# Substitutions in a minibinder against a Methylacidiphilum peroxiredoxin

A phenylalanine at the end of a helix, close to the target's C-terminal strand, was the landmark of the site. The target was a peroxiredoxin from Methylacidiphilum, possibly a single domain of it, and the binder was a 66-residue, three-helix miniprotein. All structures and outcomes were computed by prediction, and none was measured in an assay.

Target sequence: MIKILTFILTVSRQSSRYQQFLEKLFFYHNQGYQIYIFCLDEGVKEIESLATLAEGVHVLGCAYANQARSLPVIEKATYGGLGLLADLIFGSDLIMAF

Starting binder: GSEEWIEVIKEFIFYLLASSKVIIYTKKEAVQYLIEALKAFVELQGVDSEELDKFIEYLEERLKEQ

Co-folded model of the target and the binder:
């Protein structure tokens, strides 16, 4: 059975918590987890770079936060709000927030 | 609107990030915190929102199915 880990990412690379996020992402991806990253607040700044990071890493974002920052819509990412986040959590085995 | 959802998300994240340590949650734990954040937002803000009440009910029903 493939396990699913969802990260909730609230920070950009300017935060020290971003390095903690990357360390956990790398660790669990190497363990064979399917990875989902729901970006919100400052985390939406990282959608573009994360969307092409690796196979089995899926990126989503808060549509409001993305639009408020005038950031482009990235084709490979999925955008939504609280309902999308809830659906993602229900589909996950584990959740971590940064 | 959208700003209300952002404030709920912030409270939800606050629950999940209560310490400096990285904590791993199950879906049930995460959904329970989301429900509590929604209820706290409705109560503290005095918001009478049918939309938020329906969303809380949706989450509670779906959680029962887990």
């Amino acid at each position: 059975m493939i396990k699913i880990l969802t990260f909730i990412l609230t920070v950009s690379r300017q935060s020290s918590r971003y390095q903690q996020f990357l360390e956990k992402l790398f660790f669990y991806h190497n363990q064979g987890y399917q990875i989902y990253i729901f970006c919100l607040d400052e985390g939406v700044k990282e959608i573009e770079s994360l969307a092409t990071l690796a196979e089995g890493v899926h990126v989503l974002g808060c549509a409001y936060a993305n639009q408020a920052r005038s950031l482009p819509v990235i084709e490979k990412a999925t955008y939504g709000g609280l309902g999308l986040l809830a659906d993602l959590i229900f589909g996950s085995d584990l959740i971590m927030a940064f | 609107g959208s700003e209300e959802w952002i404030e709920v998300i912030k409270e939800f994240i606050f629950y999940l990030l209560a310490s400096s340590k990285v904590i791993i949650y199950t879906k049930k734990e995460a959904v329970q915190y989301l429900i509590e954040a929604l209820k706290a937002f409705v109560e503290l803000q005095g918001v009478d929102s049918e939309e938020l009440d329906k969303f809380i009910e949706y989450l509670e029903e779906r959680l029962k199915e887990q």

In the starting model, binder helices 2 and 3 gathered around that phenylalanine, target Phe90. Helix 1 ran from target Tyr64 to Phe98, and the loop after it lay along the target's C-terminal strand. Each design was made from the best one so far, called the reference, and compared with it.

## The loop and the target's C-terminal strand

Design 1 carried S20Q/I23Y/R62M. Binder Ser20 had grazed target Arg17, and Ile23 had grazed target Ile95 and Met96, while binder Arg62 formed a salt bridge with target Asp87 and lay against Phe90. When these substitutions were put into the binder, predicted affinity fell sharply, and the starting sequence remained the reference. No reliable complex was obtained. Methionine cannot form the salt bridge, but the bulkier loop residues may also have contributed.

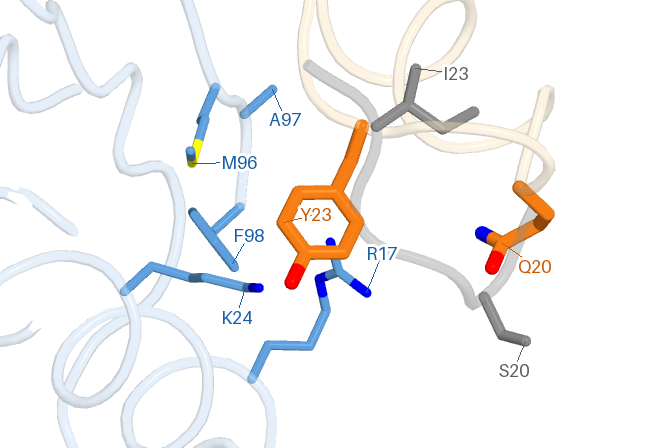
Binder I23Y and S20Q near target Arg17, Met96 and Phe98, with old side chains in gray, new ones in orange and target residues in blue. Only one of the repeated predictions is pictured each time, with dashes for its possible hydrogen bonds; the description keeps to bonds found in a majority of the models.

Design 2 introduced L17M/L34M/L44E. Binder Leu17 had rested on target Ala97 and Phe98, Leu34 had rested on target Leu82, and Leu44 had no stable contact. In silico, affinity improved, and this variant became the reference. Both methionines kept the old contacts, with Met17 also reaching target Arg17 and Met34 reaching target Leu85 and Ala86. Their longer, flexible side chains probably followed the surface more closely. Glu44 stayed off the interface.

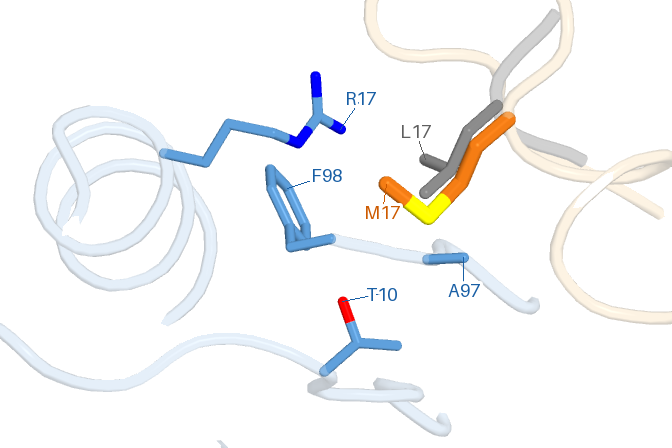
Binder L17M beside target Thr10, Arg17, Ala97 and Phe98.

## Helix 1 near target Tyr64 and Asp41

Design 3 combined I6Y/I9L, where binder Ile6 had touched target Tyr64 and Ile9 had touched target Leu40. Predicted binding was tentatively stronger, and both substitutions were carried forward. Tyr6 packed against target Cys62 and Tyr64 and hydrogen-bonded to Asp41, while Leu9 met target Leu40 and Leu82. Tyrosine offers a ring and a hydroxyl, which plausibly suited this partly polar patch. The gain came despite lost contacts with target Ile8, Thr10 and Leu85.

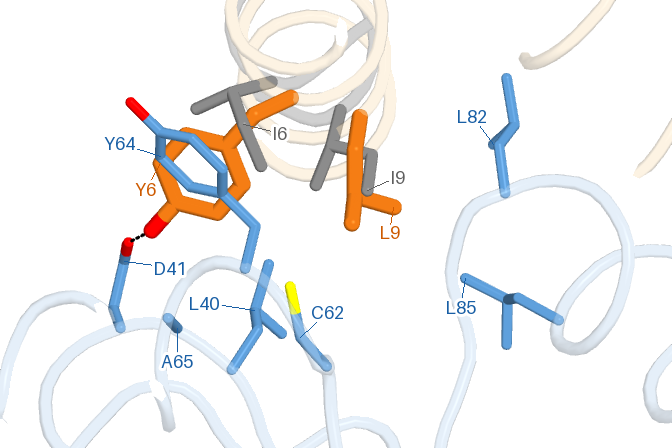
Binder I6Y and I9L among target Leu40, Asp41, Cys62, Tyr64 and Leu82.

Design 4 carried Y6Q/I13D, replacing that tyrosine and a binder isoleucine that lay on target Ile8 and Leu40. With this pair in the binder, modelled affinity dropped steeply, and the reference stood. Gln6 retained only target Tyr64. Asp13 hydrogen-bonded to the backbone of target Asp41, but it left Ile8 and brought its negative charge close to that of Asp41. Repulsion and lost hydrophobic packing probably outweighed the new bond.

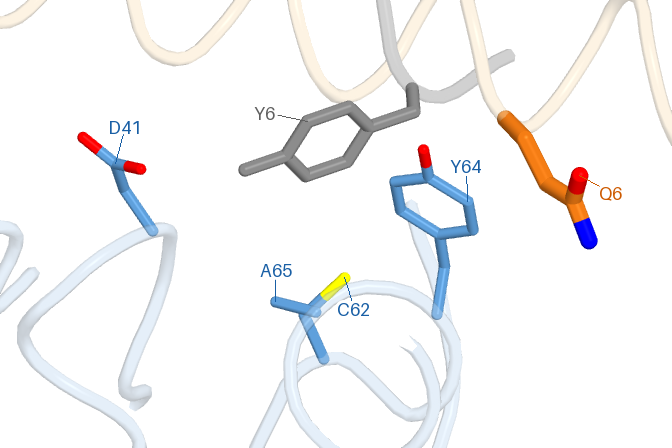
Binder Y6Q with target Asp41, Cys62, Tyr64 and Ala65.

## The loop beside target Ile95

Design 5 introduced M17V/I23M/Y25L/K27Q. Binder Met17 had covered target Ala97 and Phe98, Ile23 had skimmed the strand, and Tyr25 had paired backbones with target Ile95. Binder Lys27 had packed on target Ile89 and Phe90 and hydrogen-bonded to the latter's backbone. In silico, affinity declined far below the reference, and the variant was set aside. Met23 remained peripheral, Leu25 kept the pairing and packed on target Ile95, and Gln27 added a bond to the backbone of target Ser92. Val17, however, only brushed target Arg17 and Ala97, and binder Gln66 left Phe90. Valine's short reach was one plausible cause.

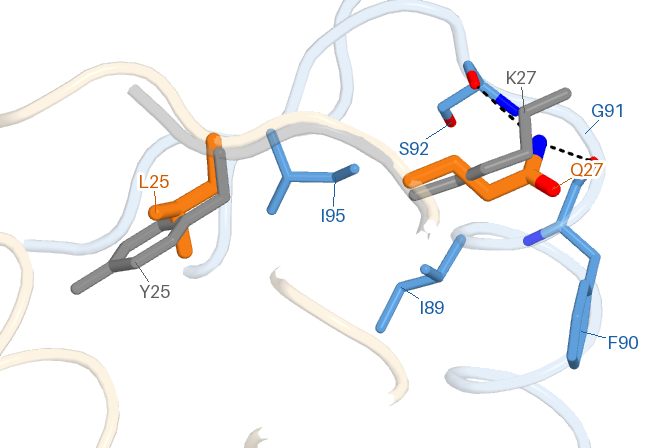
Binder K27Q and Y25L near target Ile89, Phe90, Ser92 and Ile95.

Design 6 combined Y25W/F55I. Binder Tyr25 had held target Ile95 through its backbone, and Phe55 had covered target Leu82 and Gly83. Predicted binding appeared much weaker, so neither substitution was kept. The binder could not be placed with confidence. A glycine leaves room for a flat ring to approach a helix, and isoleucine may have filled that space poorly, although tryptophan could equally have disturbed the loop.

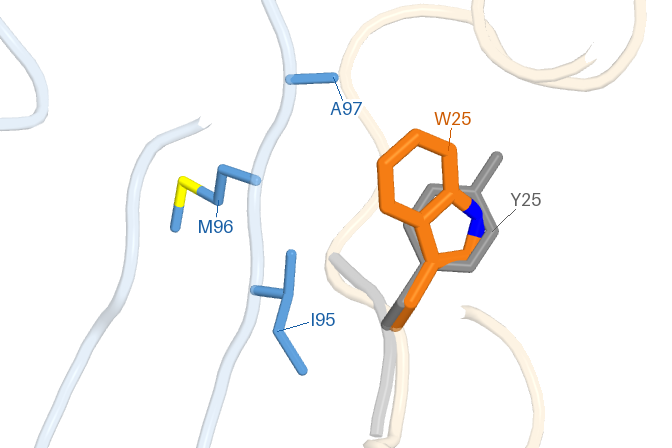
Binder Y25W alongside target Ile95, Met96 and Ala97.

## The target-facing side of helix 1

Design 7 carried Y6D/T26Y/L63S. Binder Tyr6 had engaged target Asp41, Cys62 and Tyr64, whereas Thr26 had only skirted target Asp93 and Ile95, and Leu63 target Phe90. When these were put into the binder, predicted affinity fell greatly, and the reference was retained. No dependable binding geometry emerged. As in design 4, the ring at position 6 was gone, and an aspartate there might also repel target Asp41. The other substitutions could have shared the cost.

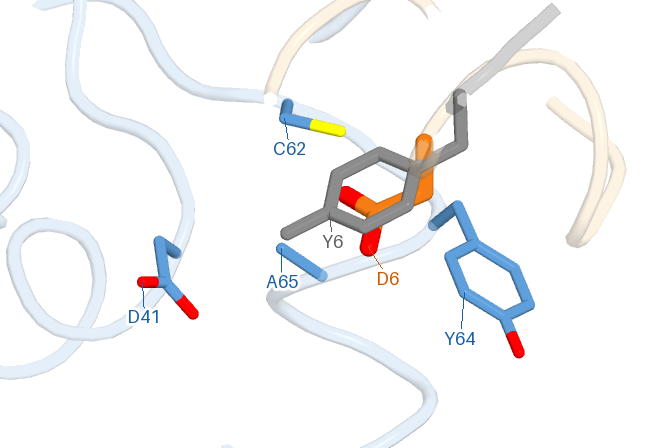
Binder Y6D near target Asp41, Cys62 and Tyr64.

Design 8 introduced E3K/I13V, where binder Glu3 had leaned on target Tyr64 and Ile13 on target Ile8 and Leu40. In silico, affinity improved over the reference, which this variant replaced. Lys3 and Val13 kept the same partners, but binder Leu9 now also reached target Phe38 and Cys62, and Met17 reached target Thr10. The smaller, still hydrophobic valine may have let helix 1 settle closer, though its effect was not separated from the charge reversal at position 3.

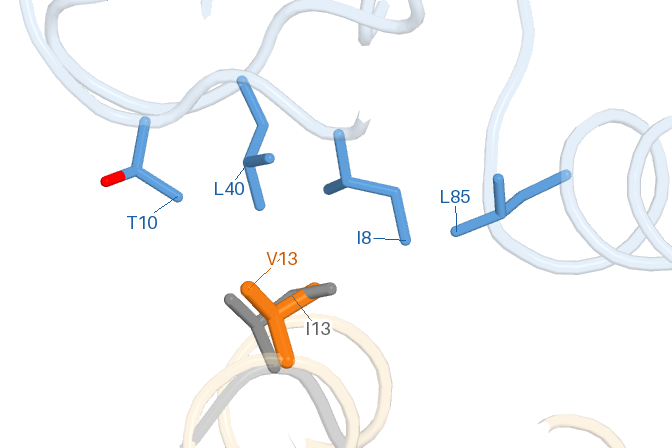
Binder I13V among target Ile8, Thr10, Leu40 and Leu85.

Design 9 combined L9Q/F12L/M34A/L59A. Binder Leu9 had sat among target Phe38, Leu40, Cys62 and Leu82. Phe12 had met target Leu85 and Ile89, Met34 target Leu82 and Ala86, and Leu59 target Phe90. Predicted binding looked far weaker, and the design was discarded. Modelling gave no trustworthy complex. A polar amide in a hydrophobic pocket, together with smaller side chains on all three helices, probably undermined the central packing.

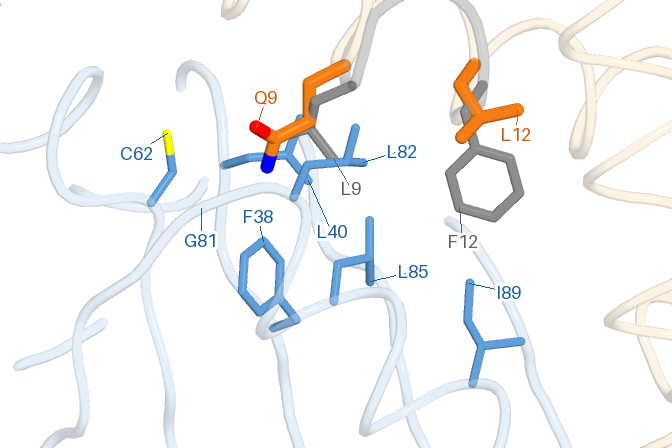
Binder L9Q and F12L with target Phe38, Leu40, Leu82, Leu85 and Ile89.

Design 10 carried Y6E/F12T/V22M/I24L. Binder Tyr6 and Phe12 had the partners described above, Val22 had lain on target Met96 and Phe98, and Ile24 on target Leu94 and Met96. With these substitutions in place, computed affinity fell markedly, and the reference was unchanged. Glu6 touched target Tyr64 and Ala65 but sat near the like-charged Asp41, and Thr12 exchanged target Leu85 and Ile89 for Leu82. Met22 traded target Met96 for Gln20, while Leu24 kept its partners. Losing both aromatic rings and adding a repulsive charge seemed the likeliest explanation.

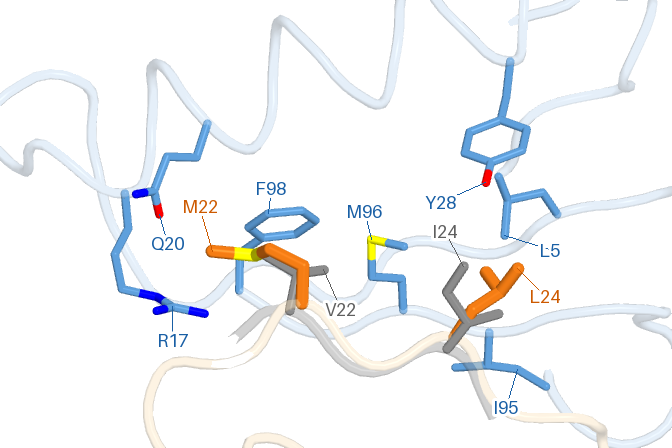
Binder I24L and V22M near target Gln20, Met96 and Phe98.

## Around target Asp41, Phe90 and Phe98

Design 11 introduced K10R/Y15M/K21A/V22G. Binder Lys10 had only just reached target Leu40 and Asp41, Tyr15 and Lys21 had no persistent contacts, and Val22 had rested on target Met96 and Phe98. In silico, affinity rose, and this variant became the reference. Arg10 formed a salt bridge with target Asp41, Ala21 packed against target Arg17 and Phe98, and Gly22 made a backbone hydrogen bond with target Ala97. Met15 stayed clear, and Met17 lost target Thr10. The smaller loop residues probably allowed closer strand pairing, while arginine's broad charged group suited the carboxylate.

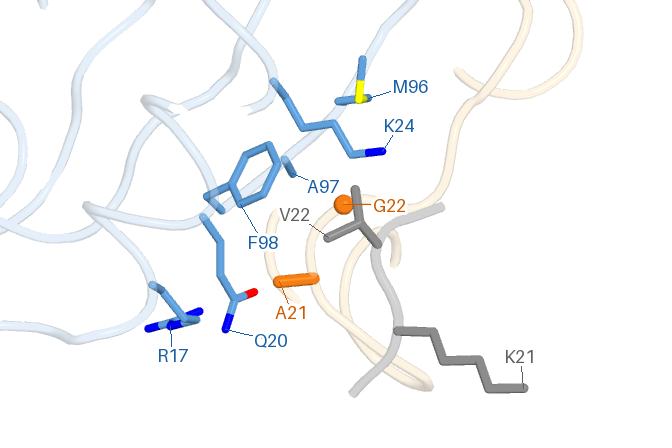
Binder V22G and K21A beside target Arg17, Met96, Ala97 and Phe98.

Design 12 combined F14I/L63I, where binder Phe14 had grazed target Asp41 and Leu63 had grazed target Phe90. Predicted binding was tentatively unchanged, and the reference was kept. Ile14 made no stable contact, and Ile63 remained marginal, consistent with hydrophobic exchanges at the rim mattering little.

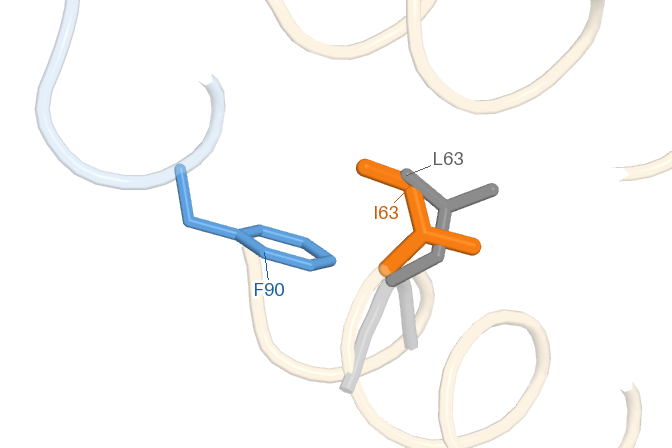
Binder L63I next to target Phe90.

Design 13 carried R10K/M17F/V42Q/E50K. Binder Arg10 had bridged to target Asp41 and Met17 had covered target Ala97 and Phe98, while Val42 and Glu50 lay off the interface. When these were put into the binder, predicted affinity fell substantially, and none was retained. Lys10 lost the salt bridge, and binder Leu38 left target Leu82. Phe17 added target Thr10 and Arg17, and Gln42 and Lys50 stayed clear. The missing bridge probably mattered, and the rigid ring may have fitted worse than methionine despite touching more.

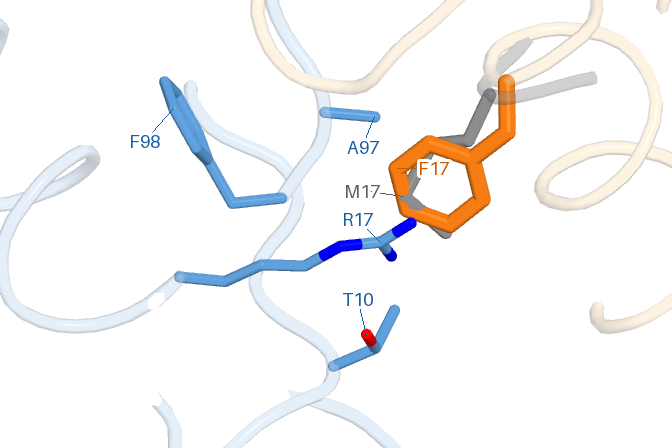
Binder M17F with target Thr10, Arg17, Ala97 and Phe98.

## Helix 1 and neighbouring positions

Design 14 introduced S19N/Y33I/Q45N in the binder's loop and helix 2, at positions with no lasting target contact. In silico, affinity was on par with the reference, which stayed in place. The new residues made no stable contacts either, which probably explains the tolerance.

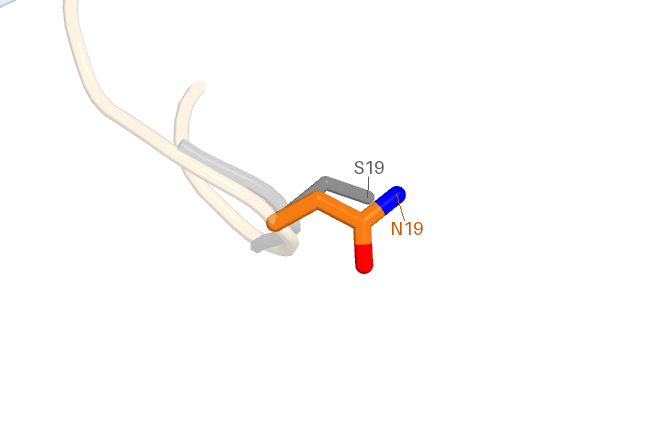
Binder S19N, with no target residue near enough to be drawn.

Design 15 combined W5Y/L16I, where binder Trp5 had packed on target Leu82 and Leu16 on target Ala97. Predicted binding was tentatively weaker, and the pair was not adopted. Both replacements kept their partners, and binder Met34 gained target Leu85, so the contacts did not explain the decline. The smaller ring or isoleucine's lower helix propensity might have contributed.

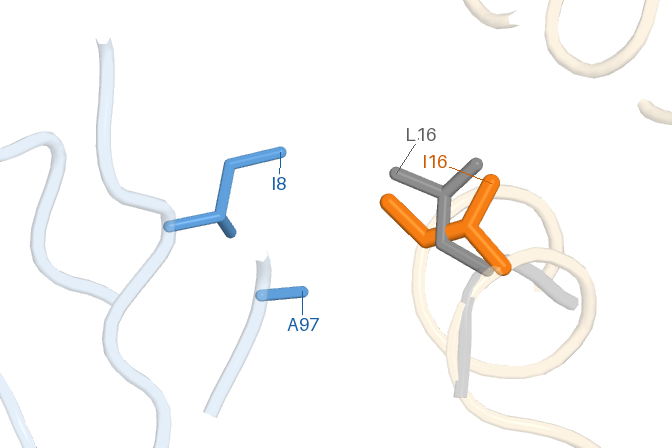
Binder L16I near target Ile8 and Ala97.

Design 16 carried S2E/V8A/L52M. Binder Ser2 had brushed target Tyr64, Val8 had packed on target Leu82, and Leu52 had no stable contact. With these in the binder, predicted affinity held, and so did the reference. Glu2 settled against target Tyr64, Ala8 largely withdrew from Leu82, and Met52 stayed away. The effects were either small or offsetting.

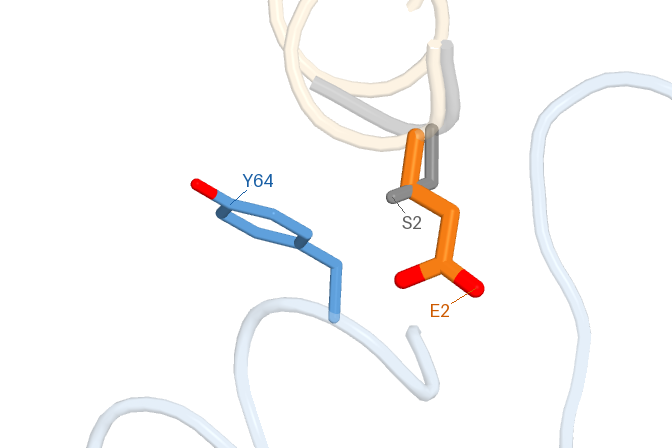
Binder S2E beside target Tyr64.

## The complete interface

Design 11 was the best overall, with a confidently modelled interface and far better predicted binding than the starting binder. It accumulated L17M/L34M/L44E, I6Y/I9L, E3K/I13V and K10R/Y15M/K21A/V22G.

Final binder: GSKEWYEVLREFVFMLMASSAGIIYTKKEAVQYMIEALKAFVEEQGVDSEELDKFIEYLEERLKEQ

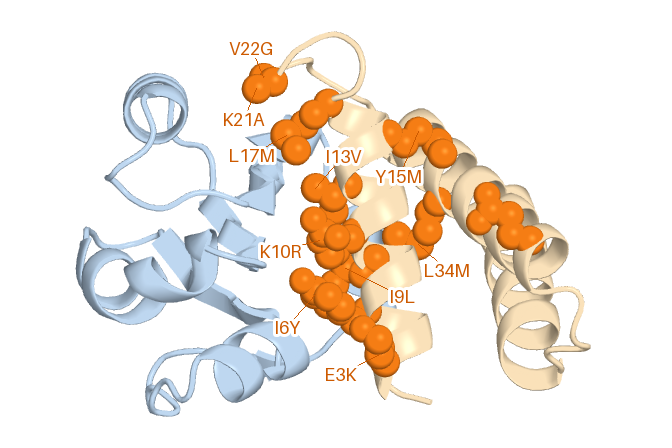
The whole final complex, with the target in pale blue, the binder in pale orange and side chains that differ from the start as orange spheres.

Because substitutions always came in groups, the preferences at individual positions remain inferences. The predictions favored a continuous hydrophobic face, with binder Leu9 and Val13 over the patch around target Leu40 and Phe12 on target Leu85 and Ile89. Binder Trp5, Met34 and Phe55 surrounded target Leu82, while Lys27, Val31, Leu59 and Arg62 enclosed target Phe90.

At the edges, the predictions favored tyrosine at binder position 6, against target Tyr64 and Asp41, and arginines at 10 and 62 to pair with target Asp41 and Asp87. Along the target's strand they favored Leu16 and a flexible methionine at 17, small residues at 21 and 22, and backbone pairing from Gly22 and Tyr25 to target Ala97 and Ile95.

Binder positions 14, 19, 33, 45 and 52 tolerated the replacements tried. The predictions disfavored designs that placed acidic residues near target Asp41, removed the rings at binder positions 6, 12 or 55, gave up either salt bridge, or put polar side chains into the hydrophobic centre.